The target is bacterial single-stranded DNA-binding protein: MAGVNKVILLGNLGADPEVKHLEGDKVVANLRLATTEAYKDKSGNRVENTEWHDLELWDGQARIAEQYLKKGMQLYVEGKIKSDTWQDEQGNNRKRTKIRVLSFTMLGGRPDNAGSPQSNTGAYTGSTQSMPSTSVPAGPADDDDLPF

The starting minibinder is: SRYAKYFHMSLEELRQYVLRRALRRFIAMMRAAGGGEEAERRYLRKFMRFKEAANREFERYREAIRRARGEERRRLMVRLLERLERIWYAITQ

Structure prediction before any mutation:
Amino acid sequence: MAGVNKVILLGNLGADPEVKHLEGDKVVANLRLATTEAYKDKSGNRVENTEWHDLELWDGQARIAEQYLKKGMQLYVEGKIKSDTWQDEQGNNRKRTKIRVLSFTMLGGRPDNAGSPQSNTGAYTGSTQSMPSTSVPAGPADDDDLPF
Amino acid sequence: SRYAKYFHMSLEELRQYVLRRALRRFIAMMRAAGGGEEAERRYLRKFMRFKEAANREFERYREAIRRARGEERRRLMVRLLERLERIWYAITQ
């Protein structure tokens, strides 16, 4: 009988992954992911709140992160909250809370225009967008042979 | 076949591509519904259902496609893609 420890994040990387190759062929990658929430307060003013998350990936996922992830990329993450504790060189107890990543999906998208208008990739953000249509930005094979 | 552009992809490349495309679509649907906490919950739940079902299909076909060559491999790829489309429609209906 166990509780639930589940985190879902959609955001952008603040830096390239920090990757360490450890003994026994273990690899760990640390990422900084920003999530930004925008809402209207009680007065109707638009407010943005950005939260930074420390992500930890291991082994196969860390190797994928090292190879493909770059600062600015949008990332969908599923993971769990995990805290590490240790004693520093001065004997003080230290604690770090992080997200242990169980899976992630790269959405790509650098801020600069790499063939798509915006990194949010939705391309559906503009209500002025004429509806149709190809609300999905192009990738190498994004031209509609799949319903999704 | 209309799936021919995918035949050159490894299964892992295809899986990542499929999940990325599906997630983009659910994010777009979430935004079209006005966003907010309820829309986020609704459409992220749909994506997680899609991801779980799609991953089961990828695992189901992994060994058969890894061993297959030529036309047999292409036929297996088509069957996998057709199942992914059915999963998509079942979740987004």

All structures and outcomes here are computed predictions, not measurements.

Q: In the binder, is aspartate in place of Tyr6, with methionine in place of Leu23, expected to enhance or reduce affinity?

A: It is expected to reduce it greatly. In the starting design, Tyr6 rests against the target's Asp145 and Leu146, and Leu23 against its strand residues Tyr76, Thr105 and Leu107. Aspartate may repel Asp145, but the candidate cannot be placed reliably, so the cause is uncertain. The starting design remains the parent, the best so far.

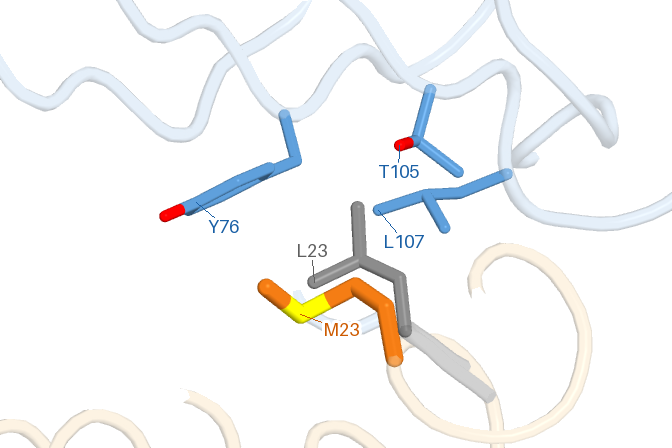
Methionine (orange) replaces binder Leu23 (gray) beside target Tyr76, Thr105 and Leu107 (blue). Each close-up shows one of several predicted models, with close polar atoms joined by dashes; some don't hold up in repeat predictions, and the text doesn't count them.

Q: Are isoleucine in place of Val18, tryptophan in place of Phe50 and arginine in place of Lys51 harmful or helpful to the complex?

A: Harmful, by prediction, and they are dropped. The parent's Val18 and Phe50 flank the target's terminal Phe148, while Lys51 forms a salt bridge with target Glu78 and a hydrogen bond with Ser103. Larger side chains might crowd Phe148, though no dependable structure emerges to show it.

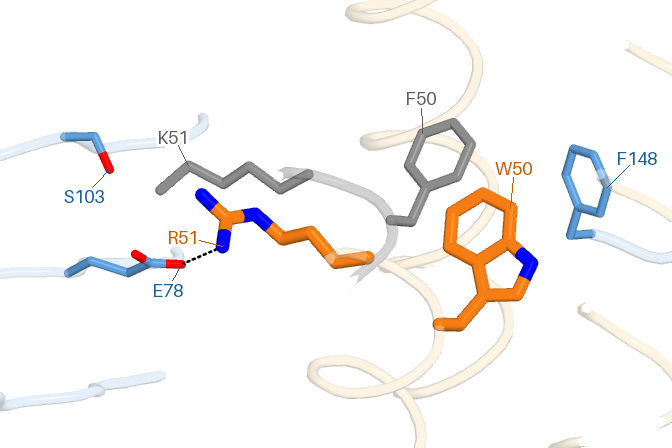
Arginine replaces binder Lys51 and tryptophan replaces Phe50, shown with target Glu78, Ser103 and Phe148.

Q: Do serine in place of Glu37, glutamine in place of Glu40 and alanine in place of Met48 weaken or strengthen binding?

A: They strengthen predicted binding greatly, and this candidate becomes the parent. Neither binder glutamate makes a lasting contact, whereas Ser37 touches and hydrogen-bonds to the target's own Glu37, which Gln40 also grazes. Removing negative charge near that acid plausibly eases repulsion. Ala48 gives up most of methionine's contact with target Ile8, while binder Leu44 gains contact with target Leu10. No substitution can be credited alone.

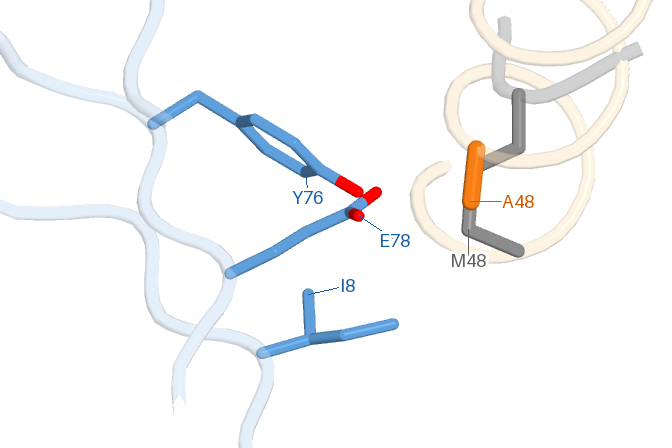
Alanine replaces binder Met48 near target Ile8, Tyr76 and Glu78.

Q: Is the candidate with arginine in place of Leu19 and phenylalanine in place of Glu85 a stronger binder?

A: No, it is predicted to be weaker, so the parent stays. Position 19 only brushes target Thr105 either way. Phe85 extends glutamate's contact with target Pro147 to Leu146 and Phe148, but the binder shifts, and its Lys5 and Tyr6 lose their bonds to target Asp145. The bulky ring may unsettle the target's tail.

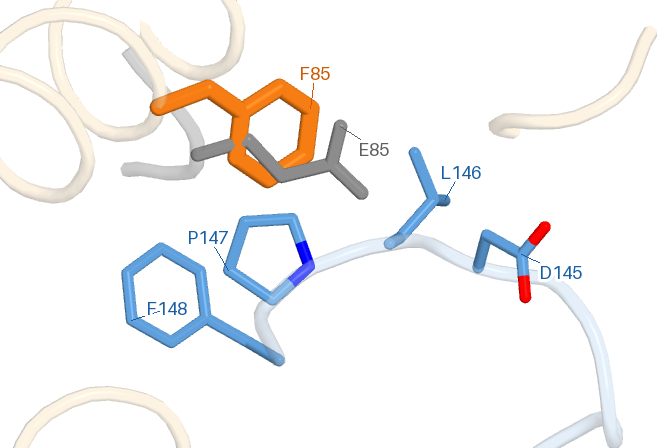
Phenylalanine replaces binder Glu85 beside target Asp145, Leu146, Pro147 and Phe148.

Q: Is binding diminished with serine in place of Arg20 and phenylalanine in place of Met30?

A: Yes, modelled binding is diminished, and neither is kept. Serine, like arginine, only skims target Thr105, Met106 and Leu107. Phe30 meets target Leu10 more fully than methionine does, and the binder repositions. These contacts do not explain the loss.

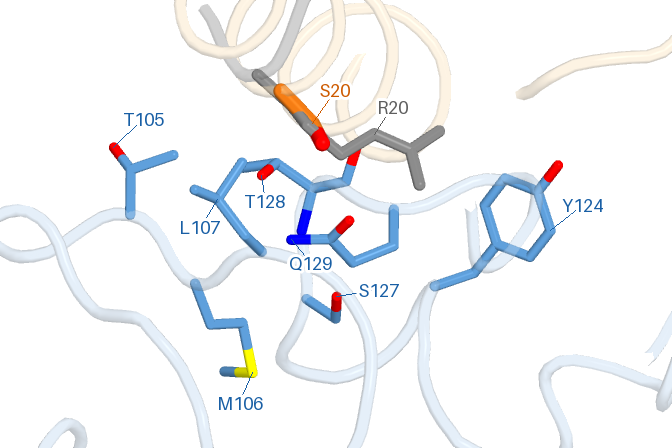
Serine replaces binder Arg20 near target Thr105, Met106 and Leu107.

Q: Are leucine in place of Arg45 and alanine in place of Glu85 expected to enhance or reduce affinity?

A: They are expected to enhance it, and both are carried forward. Leu45 lightly touches target Ile8, where arginine has no lasting contact, and Ala85 still rests on target Pro147. As the binder shifts, its Arg2 bonds to the backbone of target Asp143, and its Tyr3 meets target Asp144 and Asp145. A small, uncharged residue at 85 may suit this acidic tail, though Leu45 could also contribute.

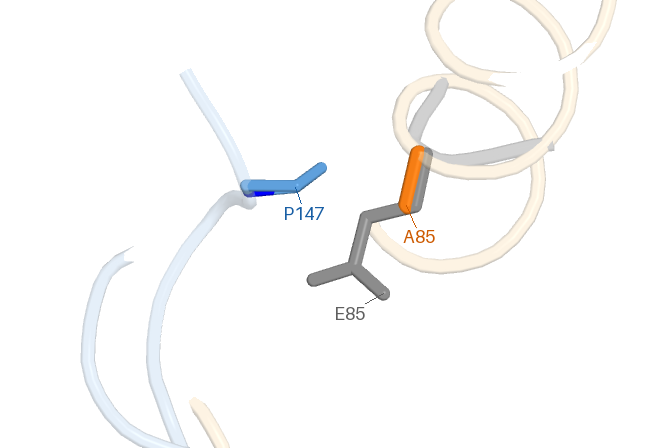
Alanine replaces binder Glu85 beside target Pro147, with the earlier binder overlaid on the new pose.

Q: Are tyrosine in place of Gln16, serine in place of Leu23 and arginine in place of Lys51 harmful or helpful to the complex?

A: Very harmful in the prediction, so the parent stands. Tyr16 loses glutamine's hydrogen bonds to target Thr128. Ser23 keeps target Leu107 but no longer reaches Tyr76 or Thr105, probably leaving a hydrophobic patch poorly covered. Arg51 retains the links to target Glu78 and Ser103, making it a less obvious cause.

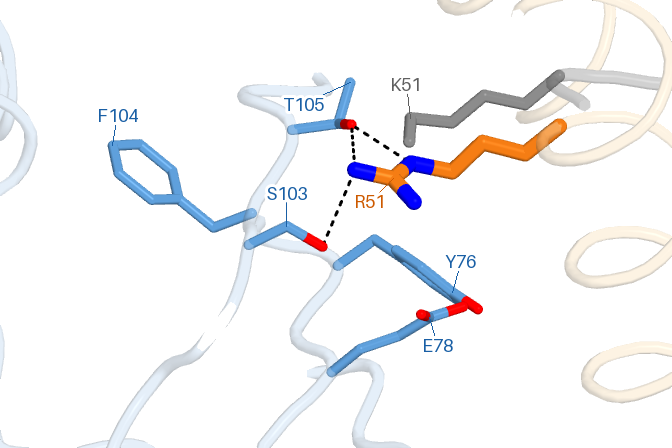
Arginine replaces binder Lys51 among target Tyr76, Glu78, Ser103 and Thr105.

Q: Do alanine in place of Arg41 and leucine in place of Lys46 weaken or strengthen binding?

A: Neither; predicted binding is about steady, and the parent is retained. Both positions lie on the binder's second helix, without persistent target contact before or after. Elsewhere, binder Leu44 gains contact with target Ile8, while binder Ser37 stops resting against target Glu37.

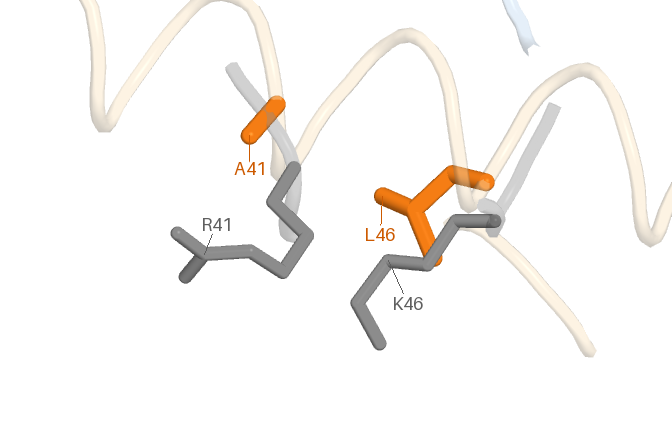
Alanine replaces binder Arg41 and leucine replaces Lys46, with no target residue near enough to draw.

Q: Is the candidate with glutamate in place of Arg24 and methionine in place of Ala48 a stronger binder?

A: No, it is computed to be weaker and is set aside. Position 24 only grazes target Leu107 in either form. Met48 regains its contact with target Ile8, yet the binder moves, and its Arg2 and Tyr3 lose contacts with the tail's aspartates. Added negative charge or restored bulk could be responsible.

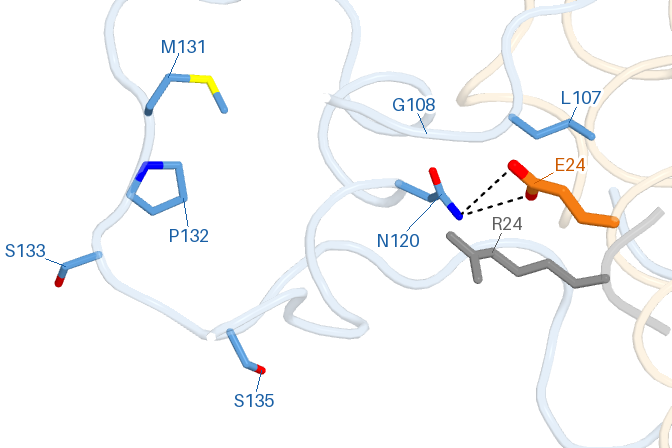
Glutamate replaces binder Arg24 near target Leu107, Gly108 and Asn120.

Q: Is binding diminished with methionine in place of Tyr3 and tryptophan in place of Ile27?

A: Yes, it is predicted to be diminished, and both are discarded. Tyr3, in the binder's opening loop, lies along target Asp144, Asp145 and Leu146, none of which methionine holds. Trp27 keeps isoleucine's contact with target Leu10 and adds Gln74 and Leu107, but binder Lys5 and Tyr6 lose their bonds to target Asp145. Losses at the tail seem to outweigh gains on the strands.

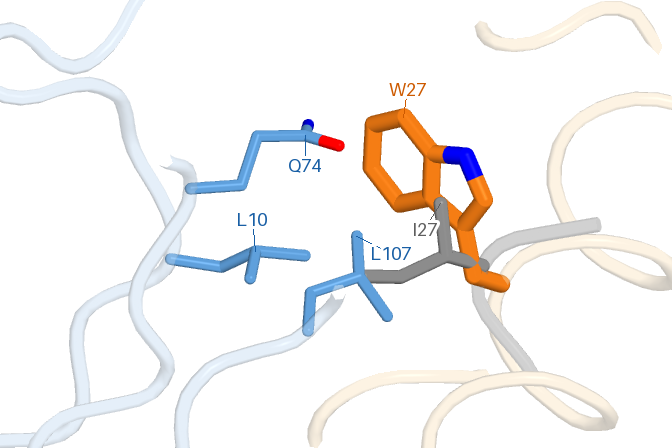
Tryptophan replaces binder Ile27 beside target Leu10, Gln74 and Leu107.

Q: Are phenylalanine in place of Leu45 and asparagine in place of Phe47 expected to enhance or reduce affinity?

A: They are expected to reduce it, leaving the parent unchanged. Phe45 sits more fully against target Ile8 than leucine does. Asn47 trades aromatic contact with target Tyr76 for a hydrogen bond, which may be a poor exchange because polar groups must shed water to pair.

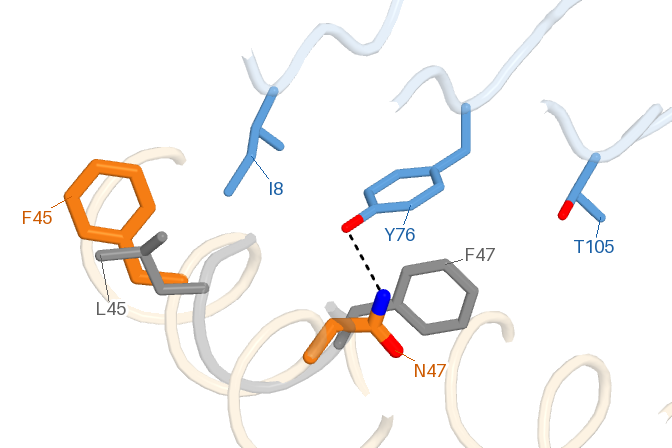
Asparagine replaces binder Phe47 and phenylalanine replaces Leu45, shown with target Ile8, Tyr76 and Thr105.

Q: Are lysine in place of Arg25 and leucine in place of Ile27 harmful or helpful to the complex?

A: Harmful, as modelled, and neither is adopted. Arg25 hydrogen-bonds to the backbone of target Ala138 and Pro147. Lysine still touches target Phe148 but loses those bonds, perhaps because it lacks arginine's broad, forked tip. Leu27 keeps target Leu10 and adds Leu107, though it may also contribute to a shift in the binder's position.

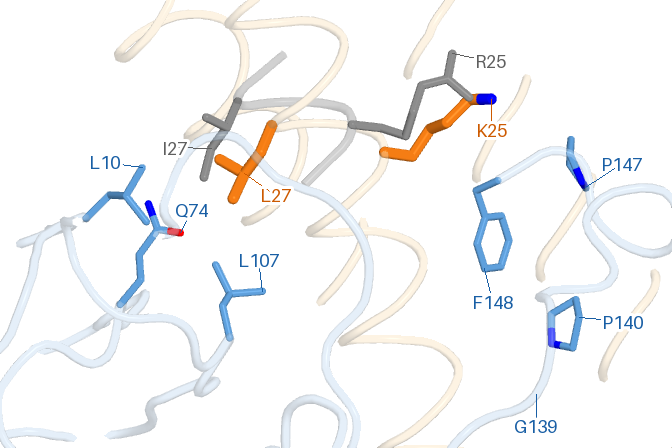
Lysine replaces binder Arg25 and leucine replaces Ile27, shown with target Leu10, Leu107, Pro147 and Phe148.

Q: Do alanine in place of Arg15 and glutamate in place of Leu23 weaken or strengthen binding?

A: They weaken predicted binding greatly, so the parent stays. Arg15 has no regular target partner, whereas Leu23 covers target Tyr76, Thr105 and Leu107. Burying a charge there is the likelier problem, although this candidate yields no trustworthy arrangement to inspect.

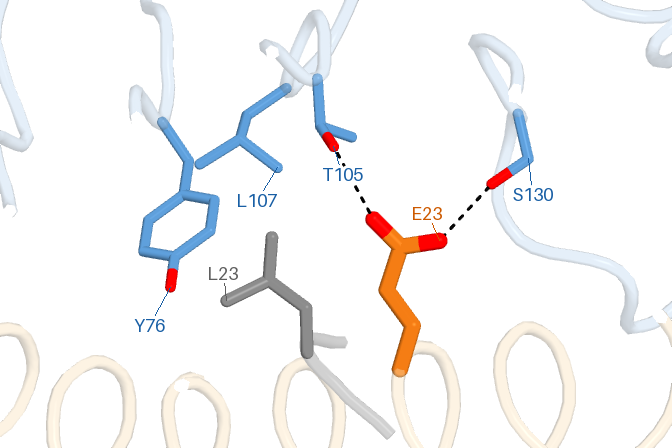
Glutamate replaces binder Leu23 near target Tyr76, Thr105 and Leu107.

Q: Is the candidate with alanine in place of Arg41 and glutamate in place of Asn55 a stronger binder?

A: Yes, it is predicted to be stronger and becomes the parent. Neither position consistently touches the target before or after, so direct contacts do not explain the gain. The binder resettles, bringing its Met30 against target Leu10 and its Leu44 against target Ile8. Ala41 is roughly neutral when paired with Leu46, which hints at a role for Glu55 without isolating it.

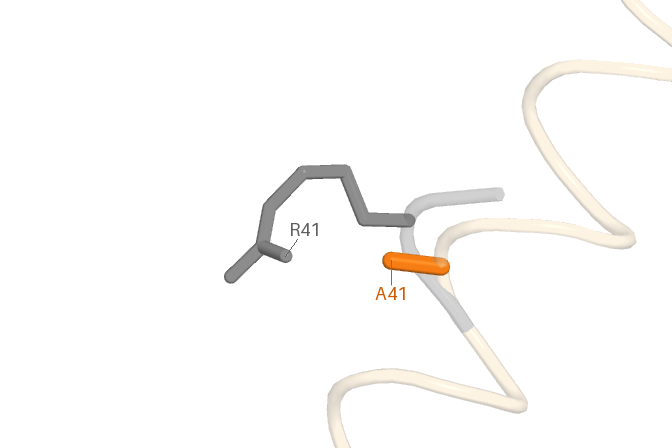
Alanine replaces binder Arg41, with no target residue near enough to draw.

Q: Is binding diminished with glutamine in place of Tyr17 and methionine in place of Phe47?

A: Yes, computed binding is diminished, and both are dropped. Gln17 loses tyrosine's faint contact with target Ser127. Met47 still meets target Tyr76, though perhaps less snugly than a ring. The binder shifts, and its Arg21 loses a salt bridge to target Asp145 and backbone hydrogen bonds to Leu146 and Phe148, which may account for the decline.

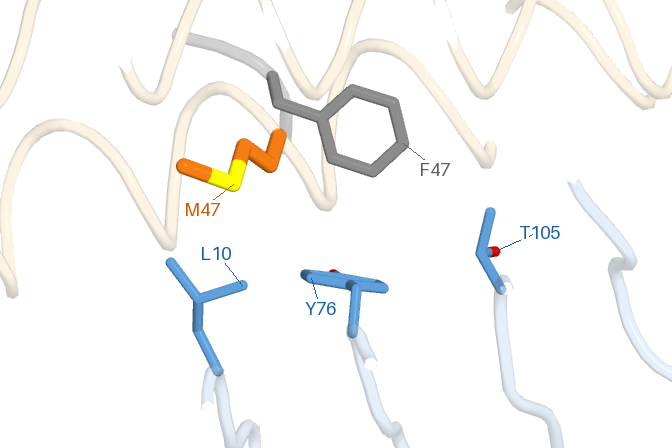
Methionine replaces binder Phe47 near target Leu10, Tyr76 and Thr105.

Q: Which design is best overall?

A: The one carrying Ser37, Gln40, Ala41, Leu45, Ala48, Glu55 and Ala85. Its interface is modelled with confidence, and it is predicted to bind far better than the starting design.

Its sequence is: SRYAKYFHMSLEELRQYVLRRALRRFIAMMRAAGGGSEAQARYLLKFARFKEAAEREFERYREAIRRARGEERRRLMVRLLERLARIWYAITQ

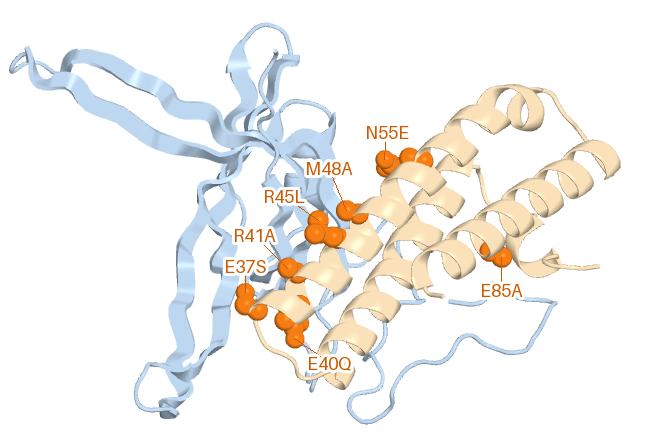
The final complex shows the target in pale blue and the binder in pale orange, with substituted side chains as orange spheres.

Q: What does this target want from a binder?

A: The predictions favor holding both its tail and its strands. At the tail, binder Val18, Ala22, Phe50 and Trp88 give target Phe148 a hydrophobic pocket, while Ala85, Trp88 and Tyr89 meet target Pro147. The binder's positive Lys5 and Arg21 pair with target Asp145, its Tyr3 and Tyr6 add packing and hydrogen bonding, and its Arg21 and Arg25 hold the tail's backbone.

On the strands, the predictions favor hydrophobic binder residues: Leu23 against target Tyr76, Thr105 and Leu107, aromatic Phe47 against Tyr76, and Ile27, Met30 and Leu44 around target Leu10. Binder Lys51 supplies a positive partner for target Glu78, and uncharged polar residues at binder positions 37 and 40 appear to suit target Glu37.

Although substitutions are only ever tried in groups, the predictions argue most against replacing Leu23, since every candidate lacking it fares far worse. They also discourage removing the rings at binder positions 3, 6 and 47, or placing acids beside the target's acids. Extra bulk at 27, 30, 45 or 85 adds local contact, yet appears only in candidates with weaker predicted binding.